Target, an anti-anti-sigma factor from Cohnella: MKCDIRREDGTVTVVLSGRIGVAEAVELRHRLFPELTAGILGVLLRMDEVADLDSSGLGLLLALRNLSADIGATFEIKNAGAWLGPKLGAVGLASR

Starting binder, a nanobody of 122 residues: QVQLVESGGALVQPGGSLRLSCAASGFTVRSYPMRWYRQAPGKEREWVATILPRTGDPAYEDSVKGRFTISRDDARNTVYLQMNSLKPEDTAVYYCAKPTPNYGGSTPEISWGQGTQVTVSS

This is the structural model for those sequences.
């Protein structure tokens, strides 16, 4: 799993690739959640290079959306692809 | 029904101070992130400050940091913006905002007040 995090103009952009299972979800939580402070207005997640995502990874995405909502930040997932889009939809997450 | 009513805008000299109020009804301000935005003539609405639910942790746009303070009175269900050391570039209509999470989609709703005019003129 690879994760690139950058912040620009109040937006945190996260680019994820590879497999996201239990260990990866724990690591992502430790790296991402401290970035979501009161000054963040948006969270953008790019997942076009994600090869695999299990229930732990879905749980992380839901937690990230909930945290974004708590601080009032927009939350968007882009480029989820054909295999991932239905998984996201099943748990109430939208992708473009 | 959510309502946000801003007040306190006025004409003030550079270096002066103002306190804006946002009286809220239909929800508890302590339970939501509350924000101030501003819109100068001919410009897009821009974020100024946020106060987080419960903890009250604040954040500010860089140009107002150290001069503006966002605060909240939970008993009066009111959010404030204390503006000190005002400059002509602070001239704008100031809006109170309540972002509402949209857990079923990616786009949150924002409830806006009517705005209050702040003019800083030499």
């Amino acid at each position: 799993m690879k994760c690139d995090i950058r912040r620009e103009d109040g937006t945190v952009t996260v680019v994820l690739s590879g497999r996201i299972g239990v260990a990866e979800a724990v690591e992502l939580r430790h790296r991402l959640f401290p970035e979501l402070t009161a000054g963040i207005l948006g969270v953008l997640l790019r997942m076009d290079e994600v090869a695999d995502l299990d229930s732990s990874g879905l749980g992380l995405l839901l937690a990230l959306r909930n945290l974004s909502a708590d601080i009032g930040a927009t939350f968007e997932i882009k480029n989820a692809g054909a295999w991932l889009g239905p998984k996201l939809g099943a748990v109430g997450l939208a992708s473009r | 029904q959510v309502q946000l009513v801003e007040s306190g805008g006025a004409l003030v000299q550079p270096g002066g101070s103002l306190r804006l109020s946002c009286a809220a009804s239909g929800f508890t301000v302590r339970s939501y992130p509350m924000r101030w935005y501003r819109q100068a003539p001919g410009k897009e609405r821009e974020w100024v400050a946020t106060i987080l639910p419960r903890t009250g942790d604040p954040a500010y746009e860089d140009s107002v940091k150290g001069r503006f303070t966002i605060s909240r009175d939970d008993a009066r269900n009111t959010v404030y913006l204390q503006m000190n050391s005002l400059k002509p570039e602070d001239t704008a209509v100031y809006y109170c905002a309540k972002p509402t999470p949209n857990y079923g989609g990616s786009t949150p709703e924002i409830s806006w007040g009517q705005g209050t005019q702040v003019t800083v003129s030499s």

The site on the target combines helix residues R65, N66, A69, D70 and I71, loop residues A38 to L41, G72 and A73, and strand residues T74 and F75. At the start, the binder's CDR1 sits by target I71 and G72, CDR2 reaches target A38, framework W47 covers target G39 and L41, and CDR3 spans the helix and strand.

All structures and outcomes here are computed from predicted complexes and their interfaces, not measured. Numbering is sequential along each chain, with no antibody scheme, and residues are the binder's unless assigned to the target. Each mutant is built on and compared with the template, the best design so far.

Mutant 1 is P33->V in CDR1, where the proline rests against target D70, I71 and G72. The result is a gain in predicted affinity. Valine touches only target I71, so a good hydrophobic fit there may matter more than the breadth of contact. The change enters the template.

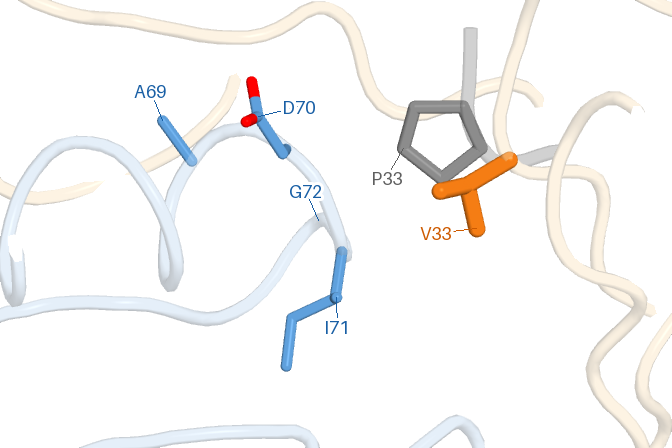
P33->V beside target A69, D70, I71 and G72, with the old side chain gray, the new one orange and target residues blue. Dashes in these pictures mark polar contacts in a single prediction; some don't hold up in repeat predictions, and the text doesn't count them.

Mutant 2 is N102->H in CDR3, where the asparagine grazes target R65 and A69. The binder bearing it underperforms the template in prediction and is dropped. The pose shifts, leaving histidine just within reach of target F75. V33 gains packing with target G72 and Y103 with target R65, but the Y103 backbone loses its hydrogen bond to that arginine, and T50 and P99 lose their packing. The exchange appears to cost more than it returns.

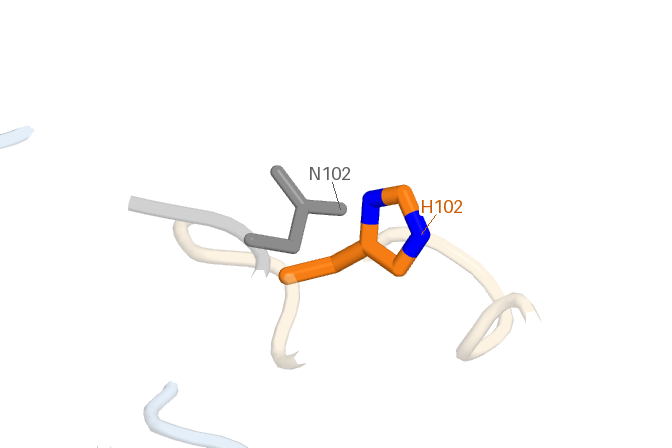
N102->H, with the template laid onto the mutant's pose and no target residue near enough to draw.

Mutant 3 is D57->E in CDR2, where the aspartate just brushes target A38. Modelled in complex, it seems no different as a binder. The longer glutamate packs against target A38 and hydrogen-bonds to its backbone, a benefit perhaps offset by the cost of ordering a flexible side chain. D57 stays.

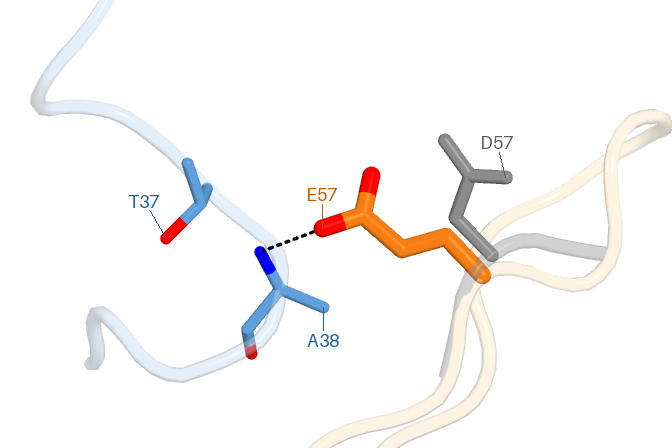
D57->E beside target T37 and A38.

Mutant 4 is V33->I/L52->Y. Both old residues contact target I71, and L52, in CDR2, also meets target A38. Predicted binding strength is far lower than the template's, and neither change is kept. No reliable complex emerges. Two larger side chains could crowd target I71, but this pair cannot show which is responsible.

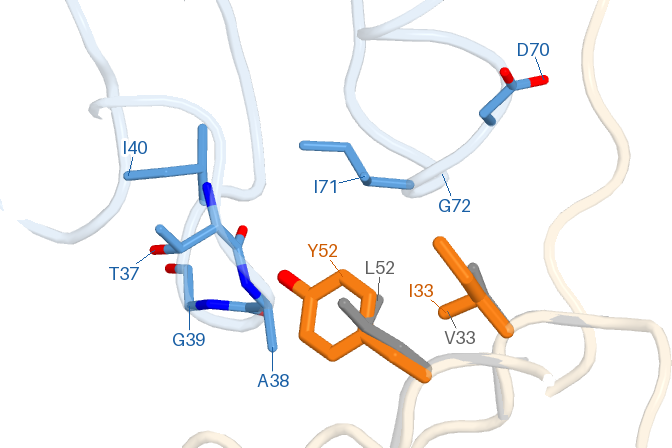
V33->I/L52->Y laid onto the template's pose, with target T37 to I40 and D70 to G72.

Mutant 5 is L52->Y/N102->F, replacing the leucine against target A38 and I71 and the asparagine near target R65 and A69. The computed verdict is strongly detrimental, so the template stands. Again the binder cannot be placed with confidence. Suspicion falls on the tyrosine shared with mutant 4, though neither mutant isolates it.

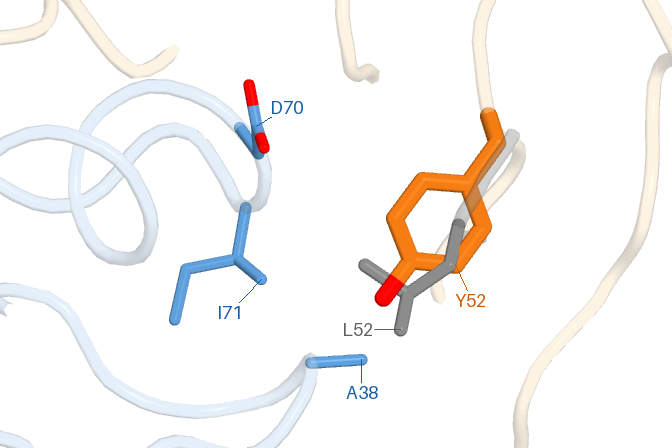
L52->Y beside target A38, D70 and I71.

Mutant 6 is T50->S in CDR2, where the threonine lies against target A38 and hydrogen-bonds to its backbone. Predicted affinity rises, and S50 joins the template. Serine keeps both interactions, so the contacts do not explain the gain. Shedding the methyl group may simply ease the fit.

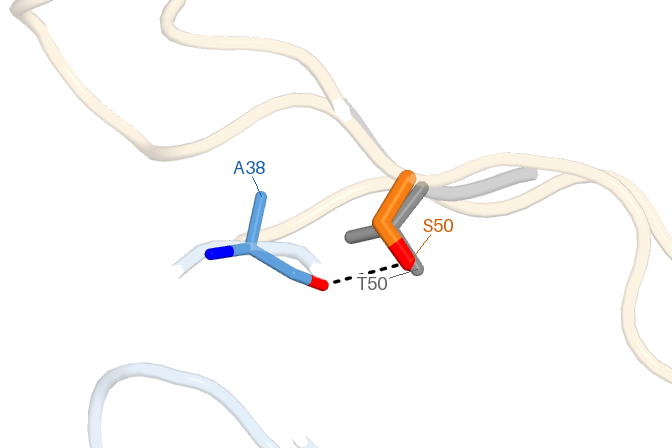
T50->S beside target A38.

Mutant 7 is G105->R, at a CDR3 glycine with no lasting contact with the target. The binder bearing it is predicted to underperform the template, and G105 stays. Arginine finds no steady partner either. The cause may lie within the loop, since glycine allows backbone shapes that other residues resist.

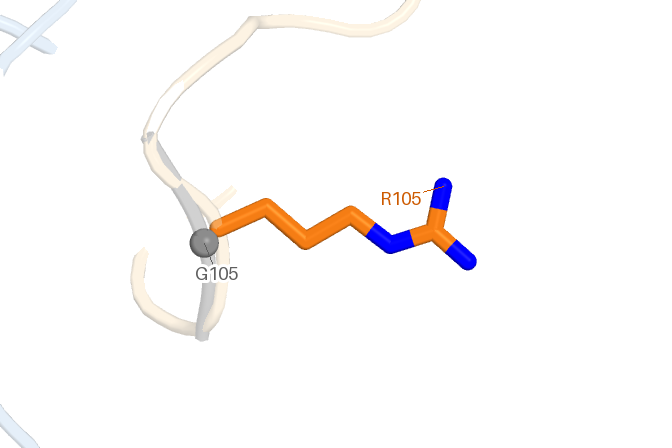
G105->R, with no target residue near enough to draw.

Mutant 8 is Y103->G/P108->S in CDR3. In the template, Y103 lies over target N66 and A69, hydrogen-bonds to target D70 and bonds through its backbone to target R65. P108 covers target G72, A73 and T74. Modelled with the target, this seems a far weaker binder and is dropped. Neither new residue holds a contact, P99 and T107 lose their packing, and the backbone hydrogen bond between S106 and target F75 disappears. Removing an aromatic ring and a rigid proline together probably loosens much of CDR3.

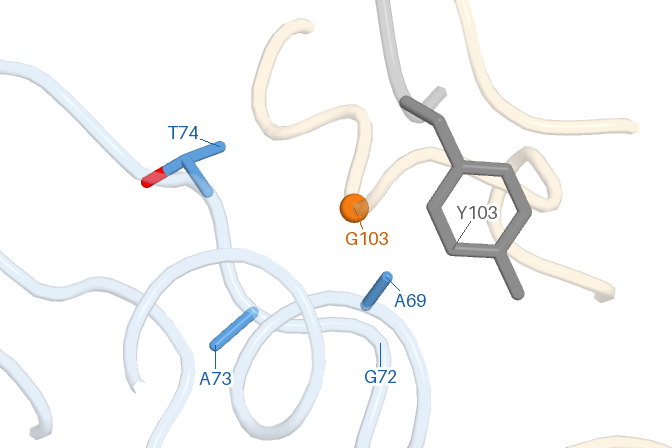
Y103->G, with the template laid onto the mutant's pose, and target A69, G72, A73 and T74.

Mutant 9 is A59->I/P101->L. A59 in CDR2 touches target A38, and P101 in CDR3 touches target A69. Computed binding strength falls far below the template's, and neither change is kept. There is no trustworthy pose to inspect. Either site may lack room for a larger side chain, but the effects cannot be separated.

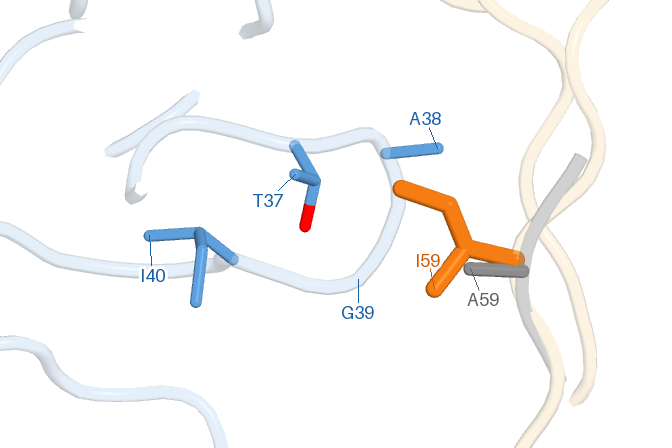
A59->I laid onto the template's pose, with target T37, A38, G39 and I40.

Mutant 10 is P99->T in CDR3, where the proline sits against target G72. The predicted verdict is inconsequential, and the template is unchanged. Threonine keeps that contact, while S50 loses its packing and hydrogen bond with target A38. The proline ring seems dispensable here.

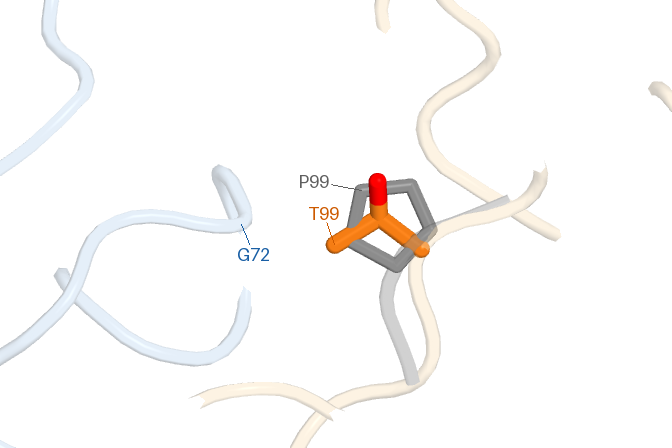
P99->T beside target G72.

Mutant 11 is P101->A, at the proline facing target A69. Predicted affinity drops, so P101 stays. Alanine still reaches target A69, but T107 comes away from target T74. This proline may help by holding CDR3 in shape as well as by packing.

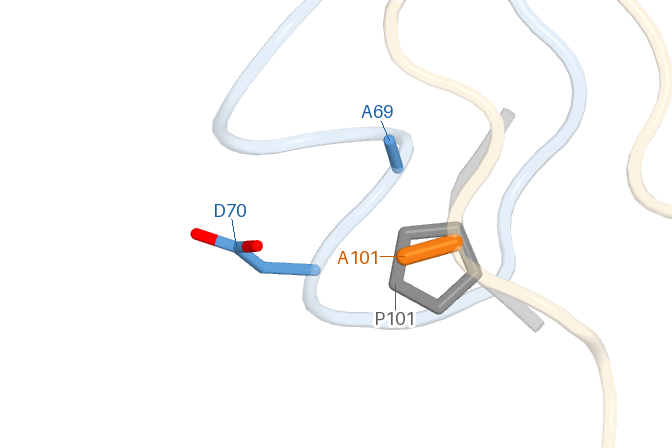
P101->A beside target A69 and D70.

Mutant 12 is N102->Y, where the asparagine now only skims target A69. The binder bearing it trails the template in prediction and is set aside. Tyrosine makes the same glancing contact, while T107 loses target T74 and P108 loses target G72. As with histidine, a ring here seems to disturb neighbouring contacts while adding little itself.

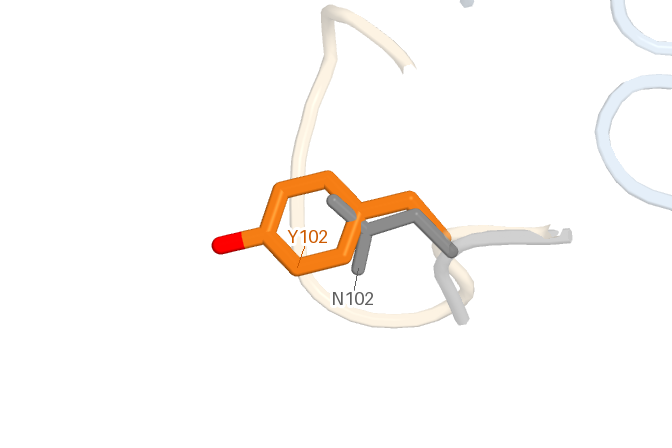
N102->Y, with no target residue near enough to draw.

Mutant 13 is T107->L in CDR3, where the threonine leans on target T74. In the modelled complex it seems a weaker binder, and T107 stays. Leucine keeps the contact, but P108 loses target A73. A compact, beta-branched residue may sit better beside the target's strand.

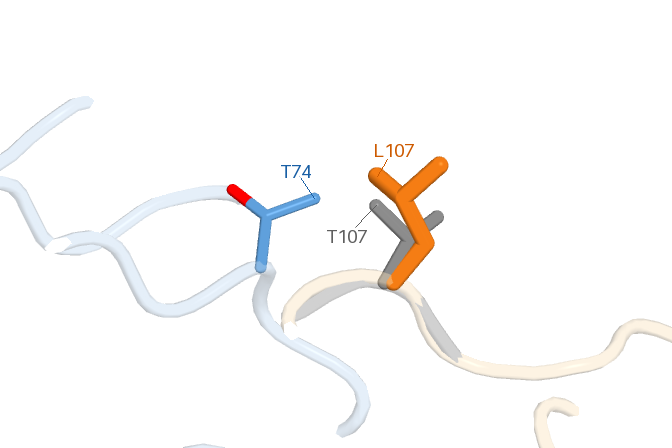
T107->L beside target T74.

Mutant 14 is L52->Y alone, at the leucine bridging target A38 and I71. Predicted binding strength is far lower than the template's, and the change is rejected. No dependable pose forms, plausibly because the ring is too large for the space. Tyrosine is thus sufficient for a loss like those of mutants 4 and 5, leaving their other changes unjudged.

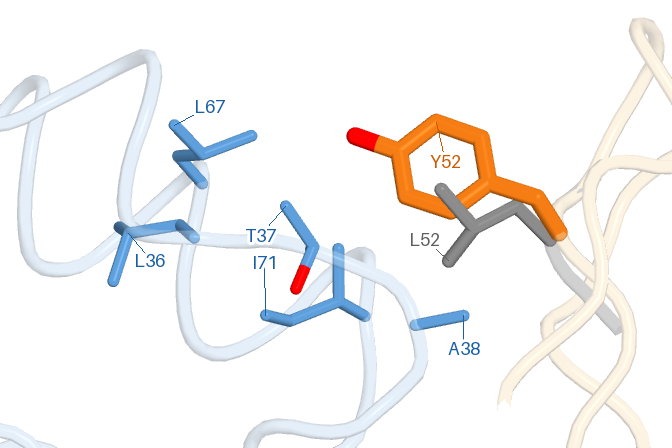
L52->Y laid onto the template's pose, with target L36, T37, A38, L67 and I71.

Mutant 15 is L52->D, at the same contact with target A38 and I71. The computed verdict is detrimental, and L52 stays. Aspartate loses target I71 and scarcely reaches target A38, which A59 also releases. Together with the tyrosine result, this suggests a nonpolar spot suited to a medium aliphatic side chain.

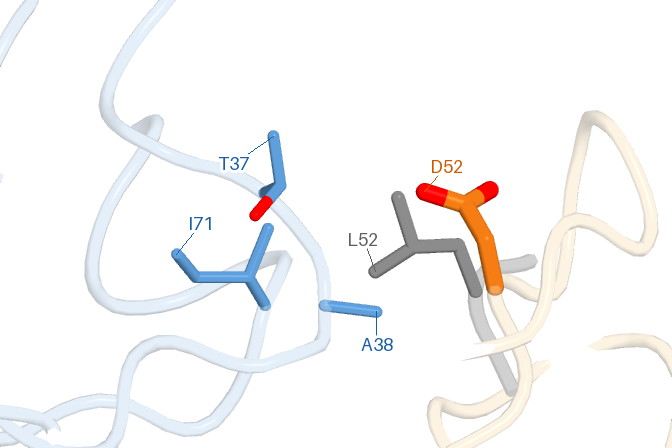
L52->D beside target T37, A38 and I71.

Mutant 16 is Y103->W, at the tyrosine that covers target N66 and A69 and hydrogen-bonds to target R65 and D70. The result is a loss of predicted affinity, so Y103 stays. Tryptophan lies against target R65, N66 and A69 but makes neither hydrogen bond, and P108 loses target G72. More aromatic surface apparently cannot replace those polar interactions.

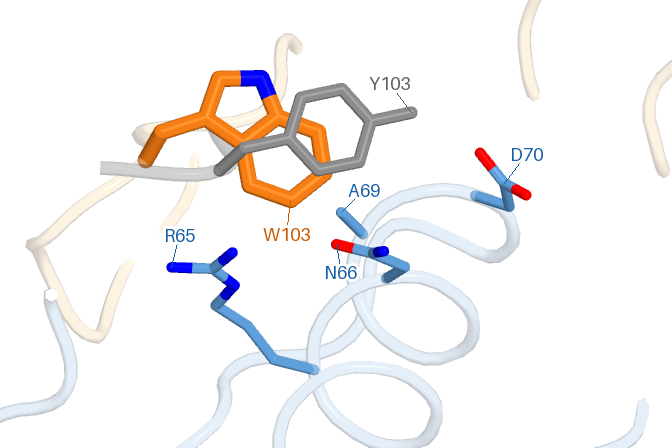
Y103->W beside target R65, N66, A69 and D70.

Mutant 17 is P58->T/P99->V. P58 in CDR2 lightly touches target A38, and P99 rests on target G72. The binder bearing both is predicted to outperform the template and replaces it. The new residues keep those contacts, while R35 loses packing with target G72 and S50 loses its packing and hydrogen bond with target A38. The contacts do not explain the gain, and neither change can take sole credit.

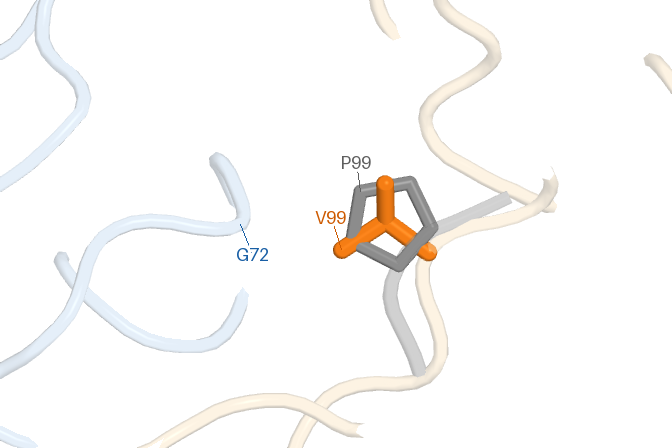
P99->V beside target G72.

Mutant 18 is P101->D/Y103->H. P101 meets target A69, while Y103 covers target N66, A69 and D70 and hydrogen-bonds to target R65 and D70. Modelled in complex, this seems a much weaker binder and is dropped. Histidine holds no steady contact, and aspartate sits near the likewise negative target D70. Repulsion and the missing tyrosine probably both contribute.

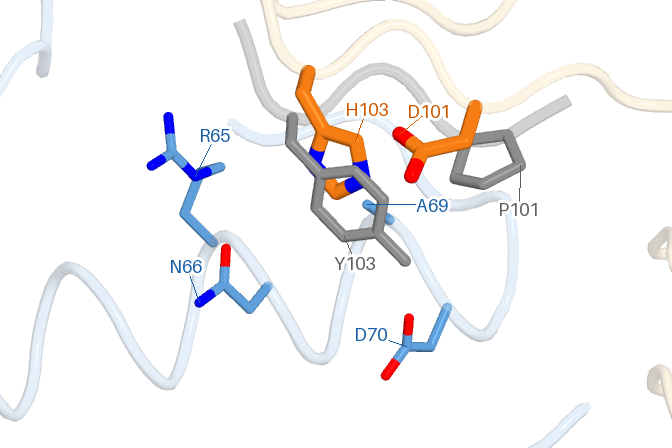
P101->D/Y103->H with target R65, N66, A69 and D70.

Mutant 19 is R35->E/P53->K. R35 in CDR1 hydrogen-bonds to the backbone of target G72, and P53 in CDR2 grazes target D70. Expected binding strength is far below the template's, and neither change is kept. The binder has no convincing placement. Glutamate cannot donate a hydrogen bond as arginine does, which is a plausible cause, although the lysine may also matter.

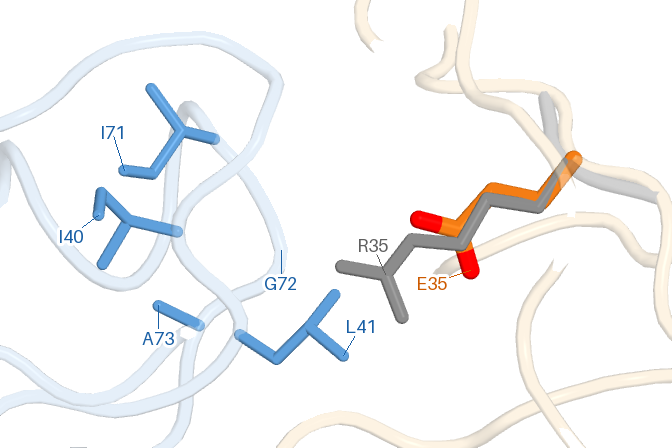
R35->E laid onto the template's pose, with target I40, L41, I71, G72 and A73.

The best design overall is mutant 17, which carries P33->V/T50->S/P58->T/P99->V. It ranks far above the start in prediction, and its interface is modelled with confidence.

Final binder: QVQLVESGGALVQPGGSLRLSCAASGFTVRSYVMRWYRQAPGKEREWVASILPRTGDTAYEDSVKGRFTISRDDARNTVYLQMNSLKPEDTAVYYCAKVTPNYGGSTPEISWGQGTQVTVSS

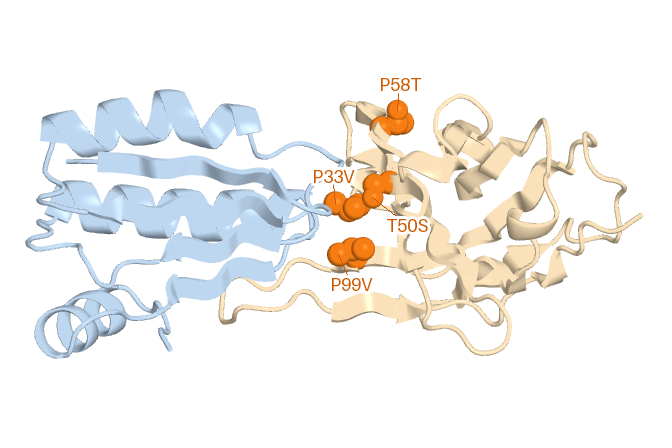
The final complex, with the target pale blue, the binder pale orange and the side chains that differ from the start as orange spheres.

Against this target, the predictions favor compact nonpolar side chains over much of the site: V33 and L52 on target I71, L52 and A59 on target A38, V99 on target G72, and P101 on target A69. Tyrosine is the preferred residue among those tried at 103, combining packing along the helix with hydrogen bonds to target R65 and D70. Serine is favored over threonine at 50, although its contact is absent from the final model.

The rest of the modelled interface comes from W47 on target G39 and L41, P108 across target G72 to T74, R35 bonded to the backbone of target G72, and the S106 backbone paired with that of target F75. None of these is changed alone, so their individual worth is uncertain.

The predictions disfavor tyrosine at 52 most clearly, and also aspartate there, rings at 102, tryptophan at 103, arginine at 105, leucine at 107 and giving up the proline at 101. A negative charge near target D70 is probably also best avoided. They favor a close fit and an undisturbed CDR3 over larger side chains or added contacts alone.